Side-chain swaps in a minibinder against bacterial S23 ribosomal protein

Target, S23 ribosomal protein: MRSHRQLTVWQRAIELAFAIYDLTKHFPPDEHFGLTSQLRRAAVSIPSNIAEGQSRDTRGEFRHFLGISRGSLAELQTQLVLAKGLHLGDPTAIDNCESLATEVTLMLIALQNSLPKQ

Starting minibinder: QSKEELAKMVDNPEDQAYIFIKFLQEILDNPEKAKEIKKRLIEFVEYVKKTKGKKNPKIAKLADRQLDIARAL

Predicted structure:
């Protein structure tokens, strides 16, 4: 039931979420309901959907929810590009978040490839 | 759930992280209650650190990081 917490990809997704909260806490207040909220929502969705998929009855369902997590990663990566272009936050922190996002993406691909399609 | 009941669900840093993420999700989903949920989140993390942090340094370290995030919300 709680086996998702043993997954390395879930633990790394948690770390990404913390890094996003560290990054966005210094964003200007004007972004509170804008890019700050969007980044945080995407970051929380990634580990949440990994956990949801692991709780399901079939490997096909698990694979599906891992796909949803990958969608949230793509959103987050796009939002980081925007934050960088708008000079929001510490550039080193953005680079760290981008590196973590890439790492989680590769782990999700590997995990999905270990599961049957459909 | 009270901080005491939630803390009973924490056996390791991974449990602690899971509950923290659930609090963050609740804040994002209920912005009108964010201050109240933030207060409950801080109380939970402080209680876990106090009751389990001395026996497990990884719990204490995670709690410090979680408090930094929560207090900045």
């Amino acid at each position: 039931m709680r086996s998702h917490r043993q997954l390395t990809v879930w633990q790394r997704a948690i770390e990404l979420a913390f890094a996003i909260y560290d990054l966005t806490k210094h964003f200007p207040p004007d972004e509170h309901f804008g890019l700050t909220s969007q980044l945080r929502r995407a970051a929380v969705s990634i580990p949440s959907n990994i956990a949801e998929g692991q709780s399901r009855d079939t490997r096909g369902e698990f694979r599906h929810f891992l796909g949803i997590s990958r969608g949230s990663l793509a959103e987050l990566q796009t939002q980081l590009v925007l934050a960088k272009g708008l000079h929001l936050g510490d550039p080193t922190a953005i680079d760290n978040c981008e590196s973590l996002a890439t790492e989680v993406t590769l782990m999700l691909i590997a995990l999905q490839n270990s599961l049957p399609k459909q | 759930q009270s901080k005491e009941e939630l803390a009973k669900m924490v056996d390791n840093p991974e449990d602690q992280a899971y509950i923290f993420i659930k609090f963050l999700q609740e804040i994002l989903d209920n912005p009108e209650k964010a201050k109240e949920i933030k207060k409950r989140l801080i109380e939970f993390v402080e209680y876990v650190k106090k009751t389990k942090g001395k026996k497990n340094p990884k719990i204490a370290k995670l709690a410090d990081r979680q408090l930094d995030i929560a207090r900045a919300l």

Every structure and binding outcome described here was predicted by computation, and none was measured.

1. The first variant swapped I to A at position 69, in binder helix 4, where isoleucine lay against the target's F18 and Y21. The modelled interaction became much weaker, with no reliable binding arrangement. Alanine probably left unfilled the space beside these aromatic rings. The starting design remained the parent.

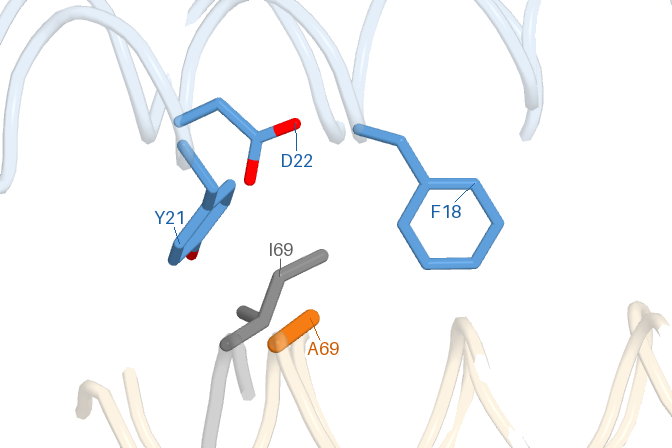
I to A at binder position 69, with the old side chain gray, the new one orange, and target F18, Y21 and D22 blue. Here and below, any dashes link polar atoms that lie close in one sampled model; only those that persist from model to model count as bonds in the text.

2. The same isoleucine, resting on target F18 and Y21, was swapped I to S at position 69. This was predicted to be strongly deleterious, and the binder could not be placed with confidence. Serine is both small and polar, so it was probably a poor cover for a hydrophobic patch.

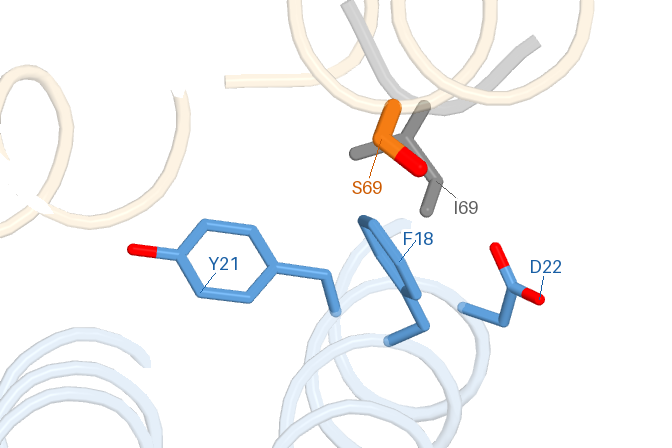
I to S at binder position 69, with target F18, Y21 and D22.

3. This variant combined E to R at position 14, L to F at 24, L to I at 28 and L to F at 62. Binder E14 had touched target W10, L24 target Y21 and V44, and L62 target F18. Binder L28 had contacted target R40, R41 and V44, with a backbone hydrogen bond to R41. The modelled interaction weakened greatly, leaving no dependable arrangement. The bulkier rings, altered branching or reversed charge could each have been responsible.

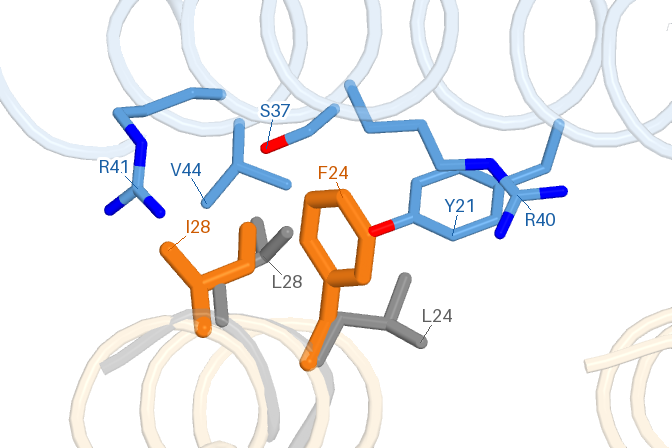
L to I at binder position 28 and L to F at 24, overlaid on the parent's pose, with target Y21, R40, R41 and V44.

4. Next came I to L at position 69, again replacing the side chain that met target F18 and Y21. Predicted binding was much weaker. Leucine still touched target F18, but lay against D22 instead of Y21. Because the two isomers are similar in size and hydrophobicity, the site appeared to depend on isoleucine's particular branching.

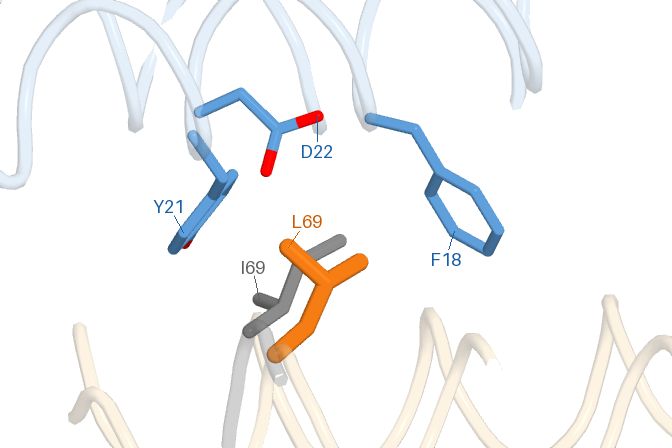
I to L at binder position 69, with target F18, Y21 and D22.

5. In binder helix 2, Q to H at position 25 replaced a glutamine that rested on target V44. The swap was predicted to be deleterious. Histidine also touched V44, so the contacts did not explain the loss, although a rigid ring may have fitted less comfortably than a flexible chain.

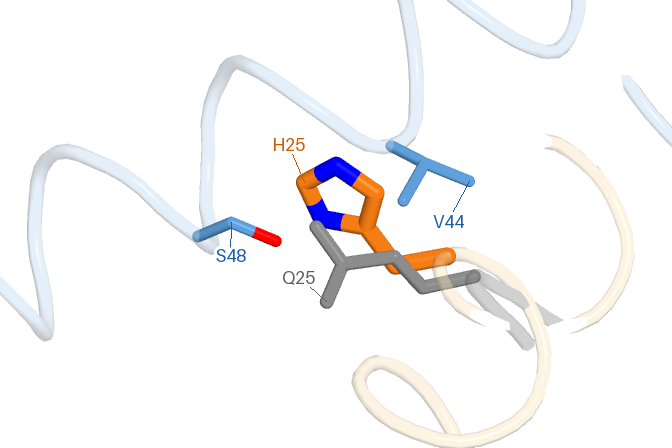
Q to H at binder position 25, with target V44 and S48.

6. Y to V at position 18, I to T at 21, L to H at 28 and L to I at 73 were made together. The old residues had touched, respectively, the target's A51, its I14, its R40, R41 and V44, and its Y21. The modelled interaction got much weaker, and no trustworthy complex emerged. Shrinking one side chain and making two others polar plausibly eroded hydrophobic packing, but the effects could not be separated.

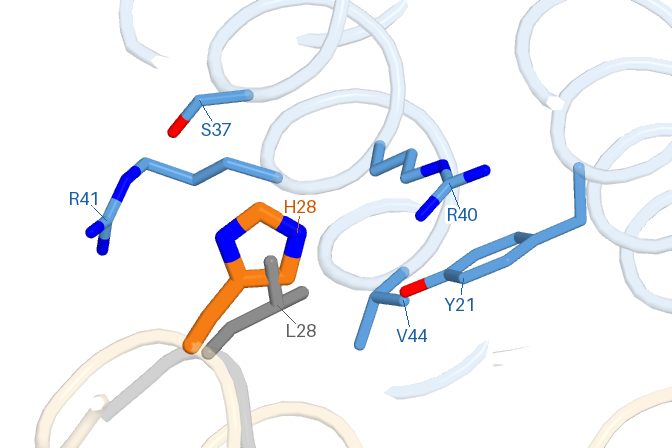
L to H at binder position 28, with target Y21, R40, R41 and V44.

7. The swaps here were E to R at position 14, I to V at 21, R to L at 65 and A to F at 72. Binder E14 had touched target W10, I21 had touched target I14, and A72 had grazed target K25. Binder R65 had formed salt bridges with target E15 and D22 while lying on F18. The combination was predicted to be strongly deleterious, and the binder's placement was uncertain. Leucine cannot form those salt bridges, though any of the swaps might have contributed.

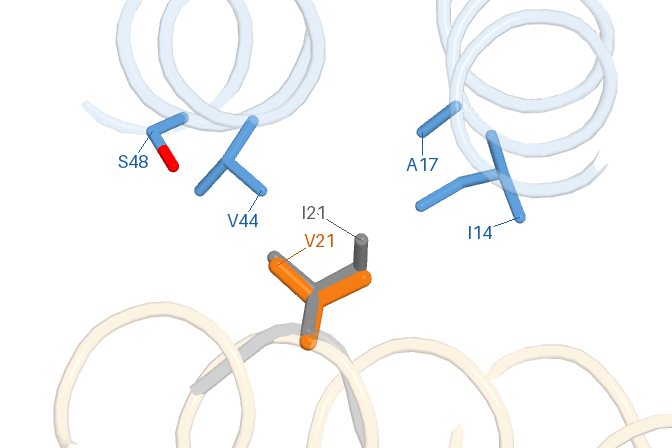
I to V at binder position 21, overlaid on the parent's pose, with target I14, A17, V44 and S48.

8. On its own, R to S at position 65 removed the arginine that paired with target E15 and D22 and leaned on F18. The modelled interaction weakened sharply, with no credible arrangement of the complex. Arginine probably served twice over, offering a positive tip to the acids and a long stem to the ring. Serine could supply neither.

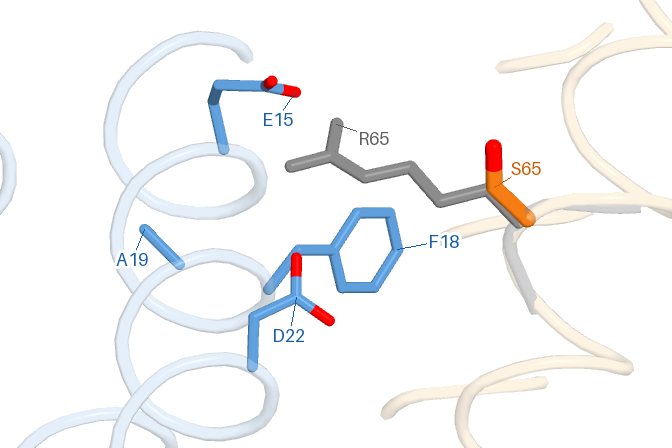
R to S at binder position 65, overlaid on the parent's pose, with target E15, F18, A19 and D22.

9. K to S at position 54, in binder helix 3, changed a residue with no consistent target contact. The modelled interaction got stronger, and this variant became the parent. Serine made no lasting contact either, so the interface did not explain the gain. An indirect effect on the binder's fold or charge was possible.

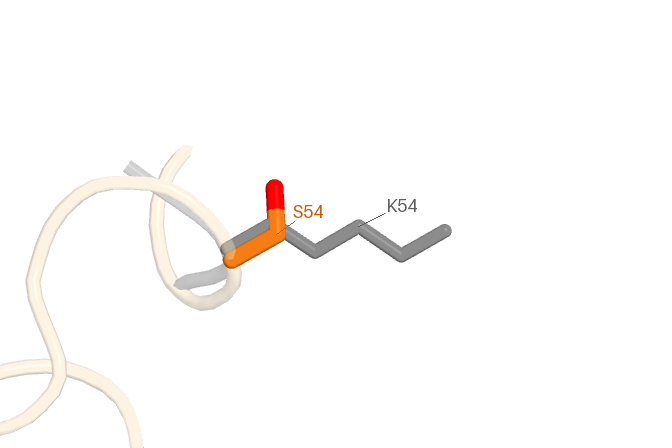
K to S at binder position 54, with no target residue near enough to be drawn.

10. A to G at position 72 removed a methyl group that, in the new parent, rested on target K25. The swap was predicted to be neutral and was not kept. Glycine lost that contact, while binder D68 gained a salt bridge with target K25 but also came near the like-charged target D22. These changes may have offset one another.

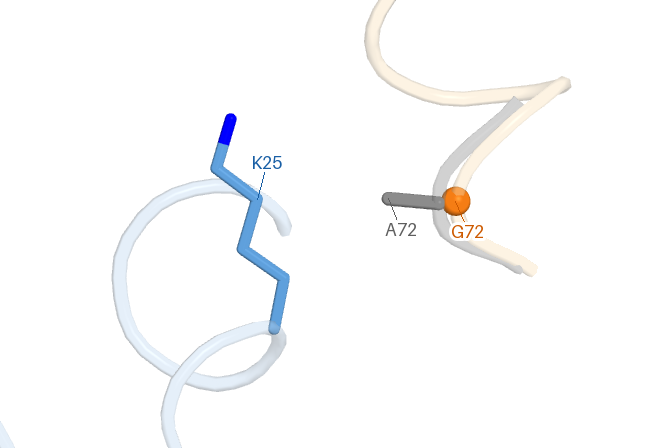
A to G at binder position 72, with target K25.

11. L to F at position 28 altered the residue nestled among target R40, R41 and V44. Predicted binding became much weaker, and the complex had no reliable arrangement. The space between valine and the arginine stems seemed to suit leucine's shape better than a broad ring. Earlier variants carrying I or H here agreed with this reading, although they included other swaps.

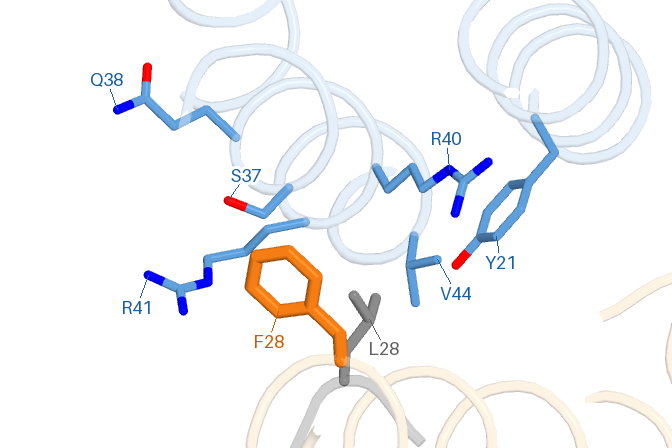
L to F at binder position 28, with target Y21, R40, R41 and V44.

12. The isoleucine against target F18 and Y21 was swapped I to N at position 69. This was predicted to be highly deleterious, and the binder found no convincing placement. A polar amide was probably ill suited to the aromatic patch. Together with A, S and L, it suggested that both hydrophobicity and exact shape mattered here.

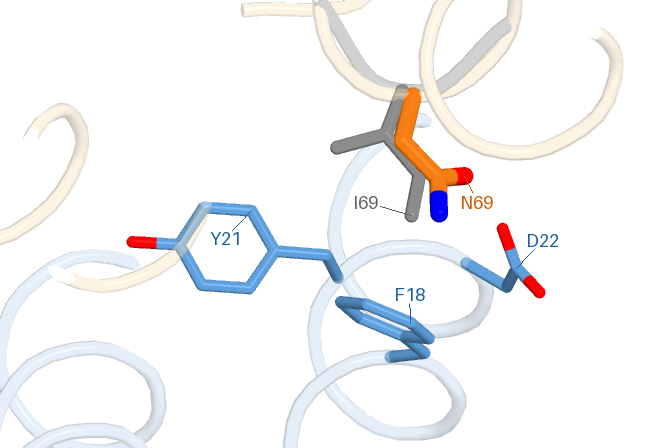
I to N at binder position 69, overlaid on the parent's pose, with target F18, Y21 and D22.

13. This variant joined Q to L at position 16, A to S at 17, Y to F at 18 and Q to M at 66. In the parent, binder Q16 had no consistent contact, A17 grazed target W10 and I14, Y18 lay against target H4, R5 and W10, and Q66 grazed target F18. The set was predicted to be beneficial, and the variant became the parent. Binder S17 now sat firmly on target W10 and I14, binder F18 on target W10 and A51, and binder M66 on target F18. Binder L16 made no lasting contact. Closer packing around the target's aromatic residues was a likely reason, but no single swap could be credited.

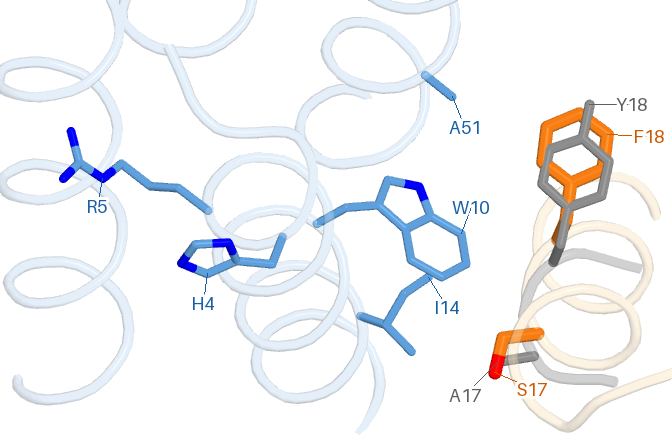
Y to F at binder position 18 and A to S at 17, with target H4, R5, W10, I14 and A51.

14. S to K at position 17 was combined with E to A at 26, K to P at 35 and A to G at 72. Binder S17 had touched target W10 and I14, and A72 target K25, while the other two had no regular target partner. The modelled interaction was essentially unchanged, and the parent stayed. Binder K17 kept serine's contacts, probably through its hydrocarbon stem, and A26 and P35 remained uninvolved. Binder G72 only brushed target K25, and binder D68 again paired with K25 while approaching target D22.

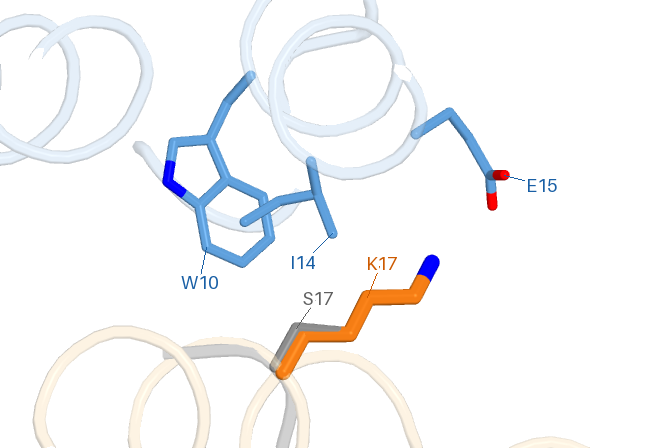
S to K at binder position 17, with target W10, I14 and E15.

15. E to M at position 14 replaced a glutamate that touched target W10 and Q11 and hydrogen-bonded to Q11. The swap was predicted to be neutral and was not carried forward. Methionine lost the hydrogen bond but touched target R5, W10 and Q11. Binder D15 gained a salt bridge with target R5, and binder F18 gained target H4 and R5 while leaving A51. Binder S17 lost target W10, and binder R65 lost its salt bridge with target E15. Gains and losses apparently balanced.

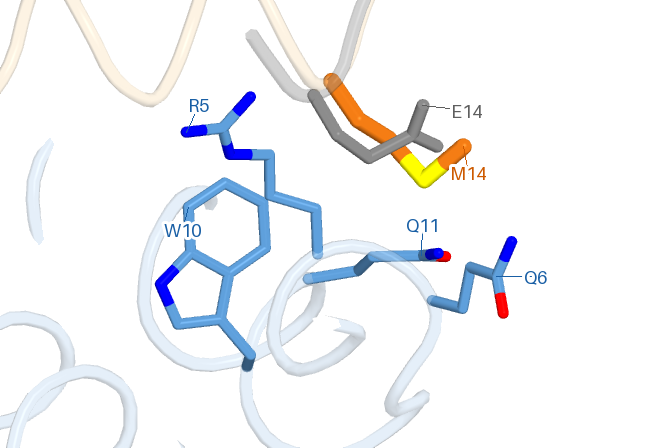
E to M at binder position 14, with target R5, Q6, W10 and Q11.

16. Q to S at position 25 shortened the side chain resting on target V44. The modelled interaction stayed about the same, so the parent was retained. Serine only skimmed V44, suggesting that this contact contributed little and that histidine's earlier penalty came from an awkward fit.

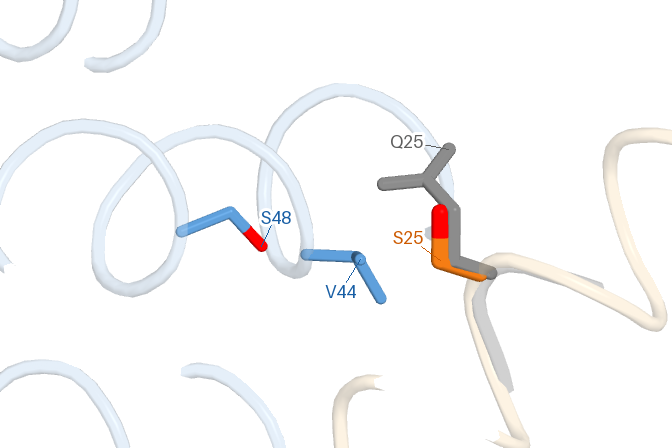
Q to S at binder position 25, with target V44 and S48.

The best design was variant 13, which carried K to S at position 54 along with Q to L at 16, A to S at 17, Y to F at 18 and Q to M at 66. Its predicted binding was much stronger than that of the starting design, and its interface was modelled with confidence.

Final minibinder: QSKEELAKMVDNPEDLSFIFIKFLQEILDNPEKAKEIKKRLIEFVEYVKKTKGSKNPKIAKLADRMLDIARAL

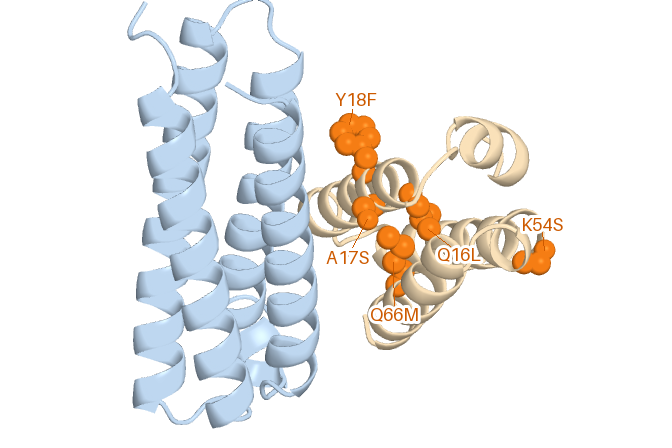
The whole final complex, with the target pale blue, the binder pale orange, and side chains that differ from the start as orange spheres.

The predictions favored closely fitted hydrophobic side chains from binder helices 2 and 4. Target F18 and Y21 formed a central patch, covered by binder F20, L24, L62, M66, I69 and L73. The clearest preferences were for isoleucine at binder position 69, leucine at 28 among target R40, R41 and V44, and a long, positive arginine at 65 beside target E15, F18 and D22. Binder S17, F18 and I21 covered target W10, I14 and A51, though they were never varied singly.

The predictions left more freedom at binder positions 14, 17, 25 and 72, where M, K, S and G, respectively, were tolerated. They disfavored small, polar or differently branched residues at 69, a short, uncharged side chain at 65, and rings such as phenylalanine at 28 or histidine at 25.